# Fitting a minibinder to an antirepressor domain

The binder covers a mixed surface of the target: helices bearing charged and polar side chains around an exposed leucine, a stretch of strands, and a loop that carries a tryptophan. The target is an antirepressor protein C-terminal domain-containing protein from Nostocaceae, and the binder is a helical miniprotein of 77 residues. All structures here are computed models, and the binding outcomes are predicted from them rather than measured.

Target sequence: MTENIANVDLTPTKIALRLSESVNSRVSNRQVNQLLEQLGLQKKLKSRKGKSKWQLTEKGQKYGRVYLVTNTNGNWSGNQIKWSEEVINLLQQEPTRLTA

Starting binder: SAEAQLMRMYASKRARRRAAKRLLRRALRKGGASKKFIRGLRELRRKAGKMSPEEFIRLHDAASDMVDQLPGPDDDD

Co-folded model of the target and the binder:
Amino acid sequence: MTENIANVDLTPTKIALRLSESVNSRVSNRQVNQLLEQLGLQKKLKSRKGKSKWQLTEKGQKYGRVYLVTNTNGNWSGNQIKWSEEVINLLQQEPTRLTA
Amino acid sequence: SAEAQLMRMYASKRARRRAAKRLLRRALRKGGASKKFIRGLRELRRKAGKMSPEEFIRLHDAASDMVDQLPGPDDDD
Repeated sequence: MTENIANVDLTPTKIALRLSESVNSRVSNRQVNQLLEQLGLQKKLKSRKGKSKWQLTEKGQKYGRVYLVTNTNGNWSGNQIKWSEEVINLLQQEPTRLTA
Repeated sequence: SAEAQLMRMYASKRARRRAAKRLLRRALRKGGASKKFIRGLRELRRKAGKMSPEEFIRLHDAASDMVDQLPGPDDDD
């Protein structure tokens, strides 16, 4: 596949808003992250501090990219996975998972 | 669109301040967040009214995802 991911700017929050409109029901960013995990696109990485974070799987790398988010003045930085529009199509092809 | 909806939600300074306050409260309830991260959420709350809606949405979205990943109960007020 020669396609690299372009326009990867959908966050779990934005995906949740898009899906909420599509299924006429509230979808949360937490539910989106769980659906992405169930599809094998990301997995929860445990840290020794009890923190957990999402990590892209090999399959997920076709649809998502890790971004470093930094606040001005160095308050914090952290990673967030953003997703391409194509991921919406994958999530909508599994309607039984969206009706929960 | 979701992007337009977020821009409408956070157009006002008051809306941004309220959202930042709620996010900080959620993080404190869950526990497990580093002192640095909590300071960052306090700074986001302090700056929310002076920040552009676009910059606020970017930071608040990322911070919300990080708070959701914290260990602890799923208590969204």

Each round mutates the template, meaning the best binder so far.

## Helices 3 and 4 and the tail

Problem: What does Asp74Glu do to the interaction with the target?

Solution: Nothing notable; the predicted interaction holds. In the binder's tail loop, either acid rests against target Arg30 and forms a salt bridge with it, so the extra reach seems to add little. The template stays.

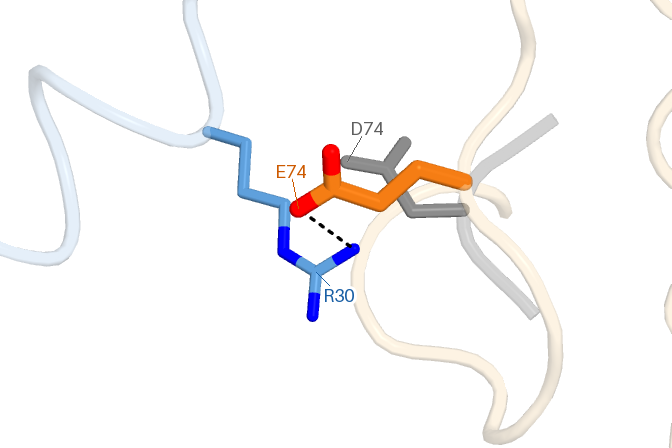
Asp74Glu beside target Arg30, with the old side chain gray, the new one orange and the target's residues blue. Dashes in these pictures mark polar contacts in a single prediction; the text goes by what most predictions agree on, which may be fewer bonds.

Problem: Does Lys36Gln/Asp65Ser weaken or strengthen the association?

Solution: It is predicted to weaken it. In the template, Lys36 of helix 3 lies against target Asn75, and Asp65 of helix 4 hydrogen-bonds to target Asn33. Serine may be too short for that bond, but the variant cannot be placed reliably, and either mutation could be responsible. Both are dropped.

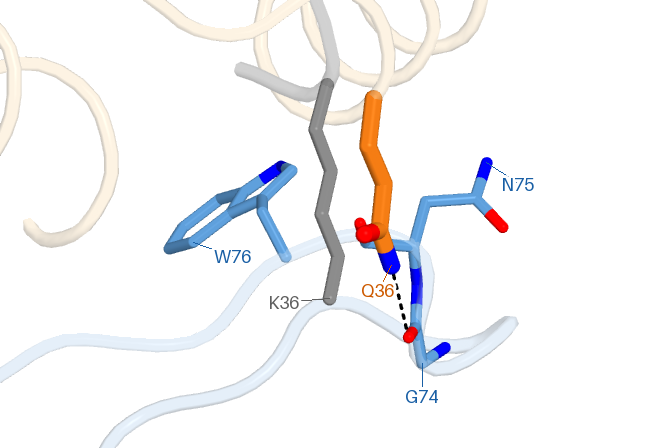
Lys36Gln with target Gly74, Asn75 and Trp76.

Problem: Is there any binding benefit from Gly40Phe/Asp74Glu?

Solution: Yes, a predicted benefit. Gly40 in helix 3 only grazes the target loop, whereas phenylalanine settles against target Asn71 and Trp76. Glu74 keeps the salt bridge and made little difference alone, so the added aromatic packing probably explains the gain. It comes even though binder Ala63 loses touch with target Trp76 and binder Arg26 nears the like-charged target Arg30. Both mutations enter the template.

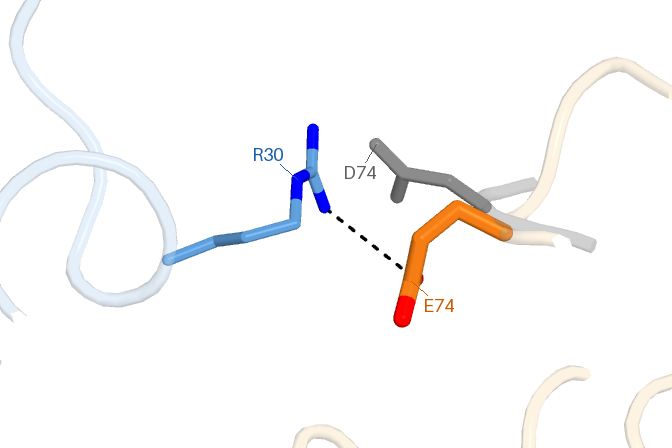
Asp74Glu, one of this round's mutations, with target Arg30.

Problem: How does Asp61Gly alter recognition of the target?

Solution: Predicted recognition worsens sharply. Asp61 in helix 4 hydrogen-bonds to target Thr11, Thr13 and Gln80. Glycine has no side chain to make those bonds and also tends to destabilise helices, which may be why no dependable binding arrangement emerges. Asp61 stays.

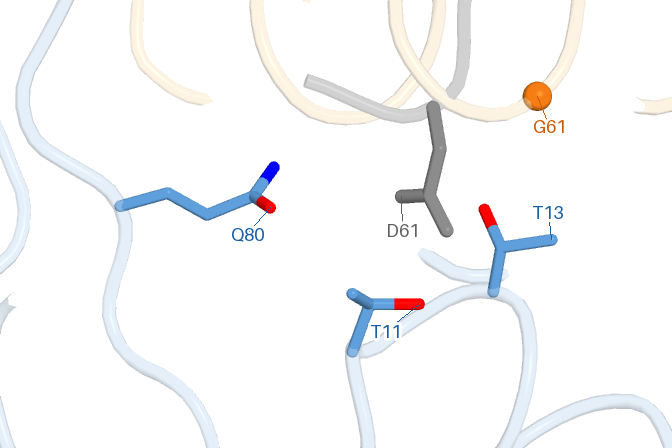
Asp61Gly with target Thr11, Thr13 and Gln80.

## Helix 1 and the face of helix 4

Problem: Does Ala2Arg/Ala62Met compromise binding?

Solution: Yes, predicted binding is severely compromised. Ala2 in helix 1 nestles against the target helix bearing Lys14 and Leu17, while Ala62 in helix 4 meets target Val69. Either site may lack room for a long side chain, though the modelled complex is too uncertain to say. Neither mutation is kept.

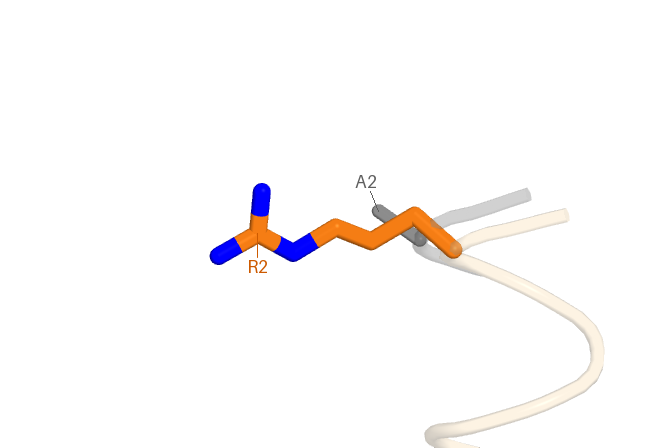
Ala2Arg, with the old binder laid onto the new pose and no target residue near enough to draw.

Problem: What does Ala4Glu/Asp68Asn do to the interaction?

Solution: It tightens the modelled interaction. Position 68 in helix 4 trades packing against target Arg30 for a hydrogen bond to target Asn29, a pairing that suits two amides. Position 4 in helix 1 makes no lasting target contact either way, and binder Asp65 stops touching target Gln80. The new bond is a plausible cause, but neither mutation is tested alone. Both join the template.

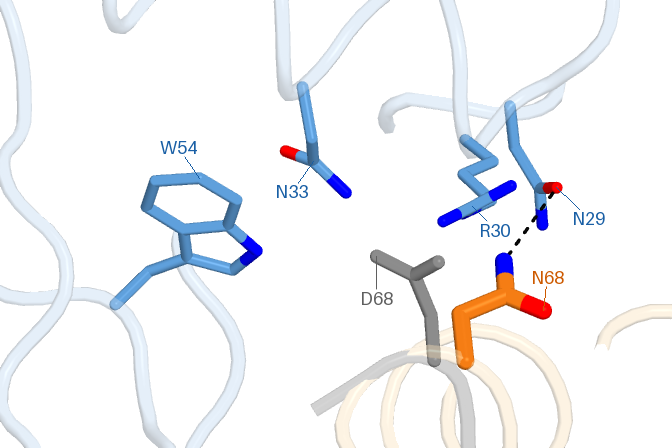
Asp68Asn with target Asn29, Arg30, Asn33 and Trp54.

Problem: Does Ala2Gln/Leu6Arg weaken or strengthen the association?

Solution: It greatly weakens the predicted association. Ala2 and Leu6 of helix 1 both rest on target Lys14 and Leu17. In the variant the binder shifts: Gln2 meets target Leu17, Ser20 and Glu21, and Arg6 only brushes that leucine. Binder Glu3 loses its salt bridge to target Lys14, and hydrogen bonds to target Glu21 and Thr72 disappear. New contacts from helix 4 apparently fail to compensate, and the template stands.

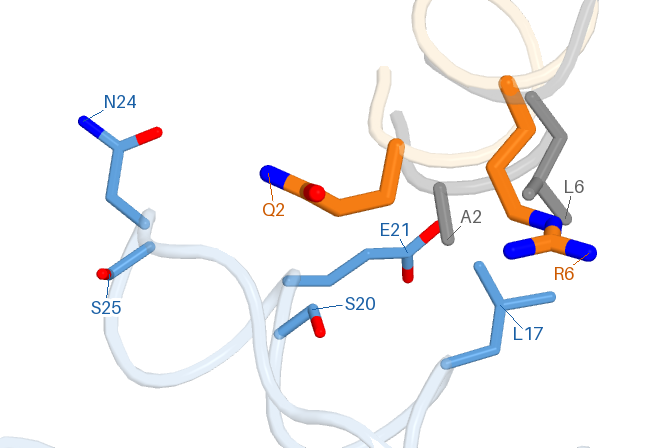
Ala2Gln/Leu6Arg near target Leu17, Ser20 and Glu21, with the old binder laid onto the new pose.

Problem: Does Ser64Arg bring any binding benefit?

Solution: None; it is a predicted liability. This helix 4 position keeps its hydrogen bond to target Asn29, but arginine puts a positive charge near target Arg26. Binder Asn68 also loses its bond to target Asn29, and binder Gln69 its backbone bond to target Ser52. Repulsion and the lost bonds may both contribute. Ser64 stays.

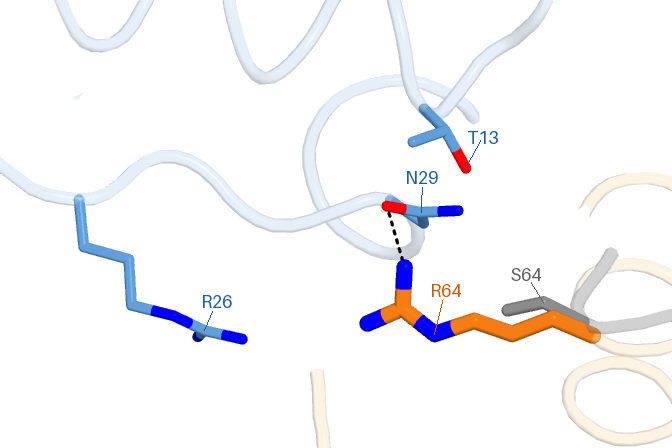
Ser64Arg with target Thr13, Arg26 and Asn29.

## Around target Asn29 and Asn33

Problem: How does Arg39Thr/Asp65Glu alter recognition?

Solution: Recognition is predicted to improve. Glu65, one methylene longer than aspartate, keeps the hydrogen bond to target Asn33, adds one to target Gln80 and lies against target Pro12. Binder Gln69 also gains contact with target Ser52. Position 39 in helix 3 has no persistent contact before or after, so the longer acid is the likelier cause, though it is not isolated. Both are carried forward.

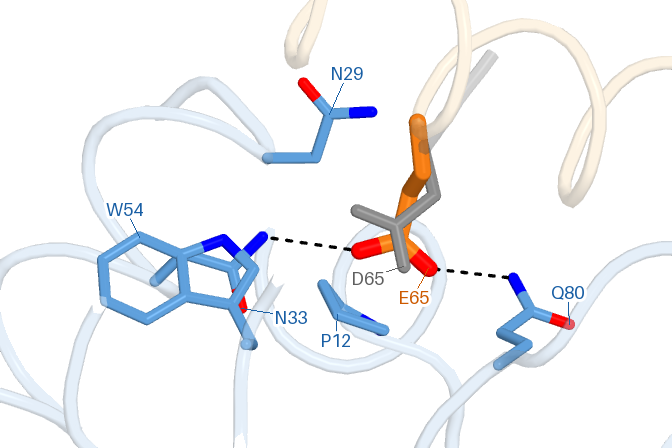
Asp65Glu with target Pro12, Asn29, Asn33, Trp54 and Gln80.

Problem: Is binding compromised by Glu65Asn?

Solution: Yes, heavily, according to the prediction. Asparagine still bonds to target Asn33 but gives up target Pro12 and Gln80. It is both shorter and uncharged, so reach, charge or both may matter. The template keeps Glu65.

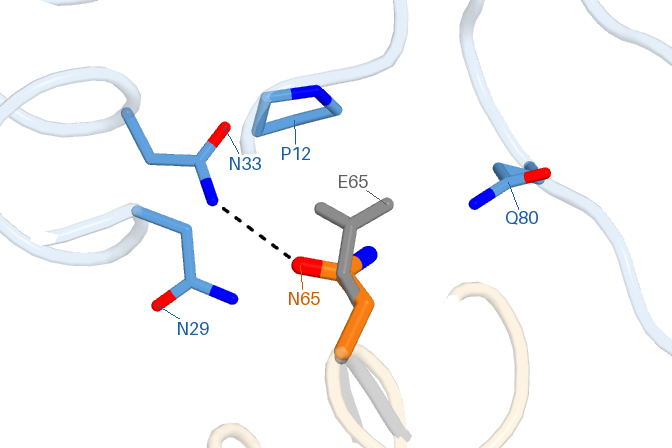
Glu65Asn with target Pro12, Asn29, Asn33 and Gln80.

Problem: What effect does Ser64His have on the interaction?

Solution: Little; the computed interaction holds. Ser64 scarcely reaches target Asn29 in this template, while histidine leans against it without evident advantage. The site seems to tolerate some bulk, suggesting that arginine's charge or length was the earlier difficulty. The template is unchanged.

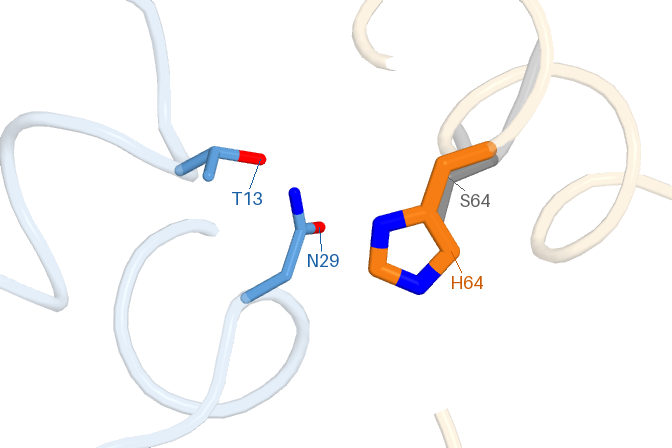
Ser64His with target Thr13 and Asn29.

## Across the target's helices and strands

Problem: Does Glu3Trp/Ala62Ser weaken or strengthen the association?

Solution: It is expected to weaken it greatly. Tryptophan removes the helix 1 acid that pairs with target Lys14, and serine puts a hydroxyl where alanine meets the nonpolar target Val69. Either could hurt, and the model gives no trustworthy placement to tell them apart. Both are discarded.

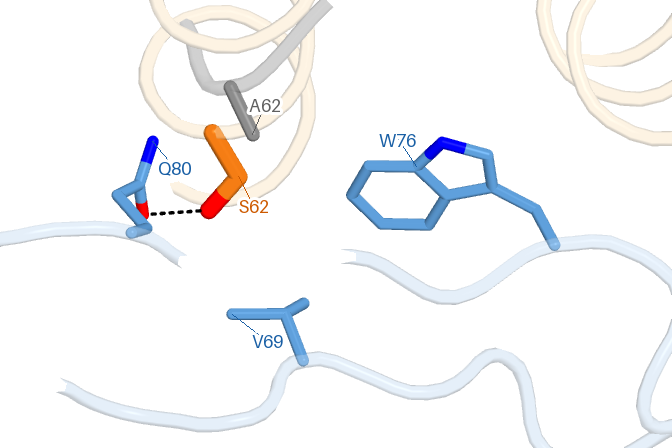
Ala62Ser with target Val69, Trp76 and Gln80.

Problem: Is there any binding benefit from Leu6Asp/Gln69Thr?

Solution: None; the pair is a large predicted liability, with no well-defined complex. Aspartate is probably a poor substitute for leucine against target Leu17 and the hydrocarbon stem of target Lys14. Threonine, branched near the backbone, could disturb helix 4 where Gln69 bonds to the backbone of target Ser52. Their separate effects are unknown, and neither is kept.

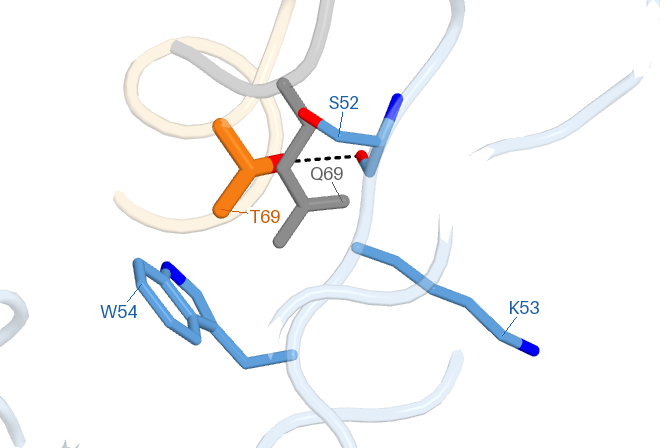
Gln69Thr with target Ser52, Lys53 and Trp54.

Problem: How does Leu6Val/Lys36Tyr change the way the binder recognises the target?

Solution: Modelled recognition becomes far worse. The shorter valine still touches target Leu17, but both it and binder Ala2 lose target Lys14. Meanwhile Tyr36 hardly meets target Asn75, whose backbone accepted a hydrogen bond from the lysine. Either loss could matter, and the template stays.

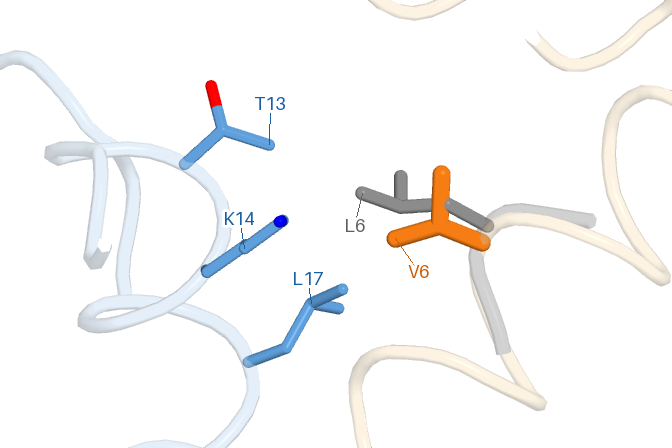
Leu6Val with target Thr13, Lys14 and Leu17.

Problem: Does Asp61Ser/Met66Ile compromise binding?

Solution: Yes, predicted binding suffers badly, and the binder's position becomes uncertain. A serine hydroxyl is unlikely to replace the aspartate's bonds to target Thr11, Thr13 and Gln80. Further along helix 4, isoleucine may fit target Trp76 less well than flexible methionine does. Asp61Gly suggests that losing the acid could be enough, but does not clear isoleucine. Both are dropped.

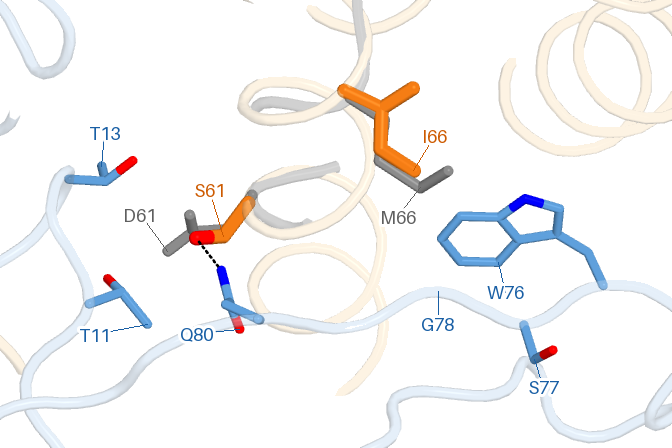
Asp61Ser/Met66Ile with target Thr11, Thr13, Trp76 and Gln80.

Problem: What does Gln69Glu do to the interaction?

Solution: It tightens the predicted interaction. Glutamate retains the backbone bond and packing with target Ser52. It adds a salt bridge to target Lys44, hydrogen bonds to target Ser52 and Trp54, and contact with that tryptophan. The two side chains are nearly the same shape, so the negative charge is the likely advantage. Glu69 enters the template.

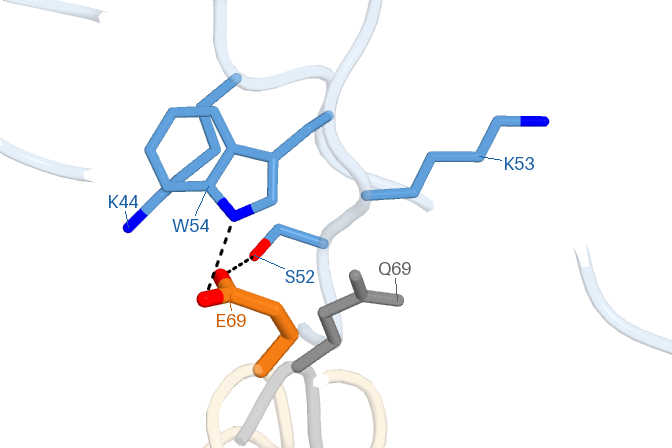
Gln69Glu with target Lys44, Ser52, Lys53 and Trp54.

Problem: Does Gly32Lys/Glu65Asn weaken or strengthen the association?

Solution: It weakens the computed association sharply. Position 32, in a binder loop, makes no consistent target contact either way. Asn65 only skims target Pro12, Asn33 and Gln80, all of which glutamate engages, and binder Ser64 loses a hydrogen bond to target Asn29. Glu65Asn was very costly alone, so it could account for this result. Neither mutation is adopted.

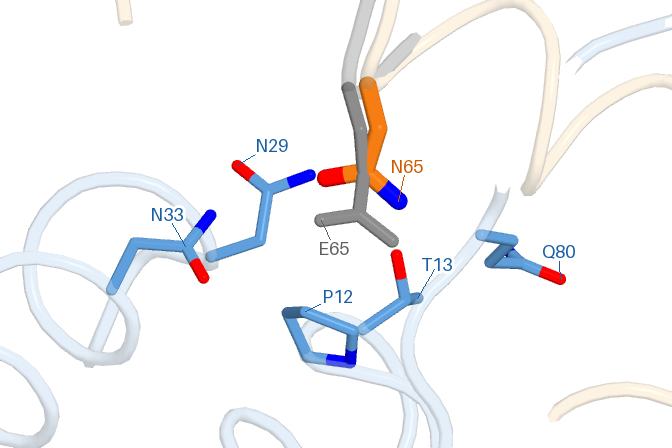
Glu65Asn with target Pro12, Thr13, Asn29, Asn33 and Gln80.

## The whole interface

The best design carries Ala4Glu/Arg39Thr/Gly40Phe/Asp65Glu/Asp68Asn/Gln69Glu/Asp74Glu. It is predicted to bind far better than the starting binder, and its interface is modelled with confidence.

Final binder: SAEEQLMRMYASKRARRRAAKRLLRRALRKGGASKKFITFLRELRRKAGKMSPEEFIRLHDAASEMVNELPGPEDDD

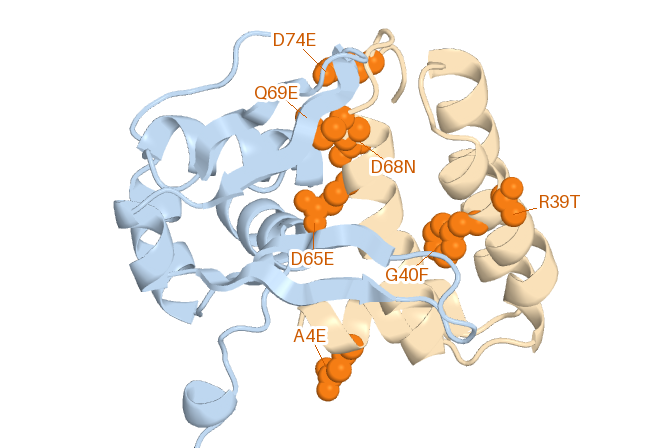
The final complex, with the target pale blue, the binder pale orange and side chains that differ from the start as orange spheres.

The predictions favor a row of acids along binder helix 4: Asp61 for target Thr11, Thr13 and Gln80, the longer Glu65 for target Pro12, Asn33 and Gln80, and Glu69 for target Lys44, Ser52 and Trp54. They also favor an aromatic ring at binder position 40, against target Asn71 and Trp76.

Evidence from paired mutations is less certain. It supports binder Asn68 beside target Asn29, small alanines at positions 2 and 62, and keeping Glu3 and Leu6 against the target helix bearing Lys14 and Leu17. Either acid serves at binder position 74, and serine or histidine at 64.

The predictions disfavor removing the binder's acids at 61 or 65, placing an arginine at 64 near target Arg26 and, more tentatively, disturbing the close packing of helix 1.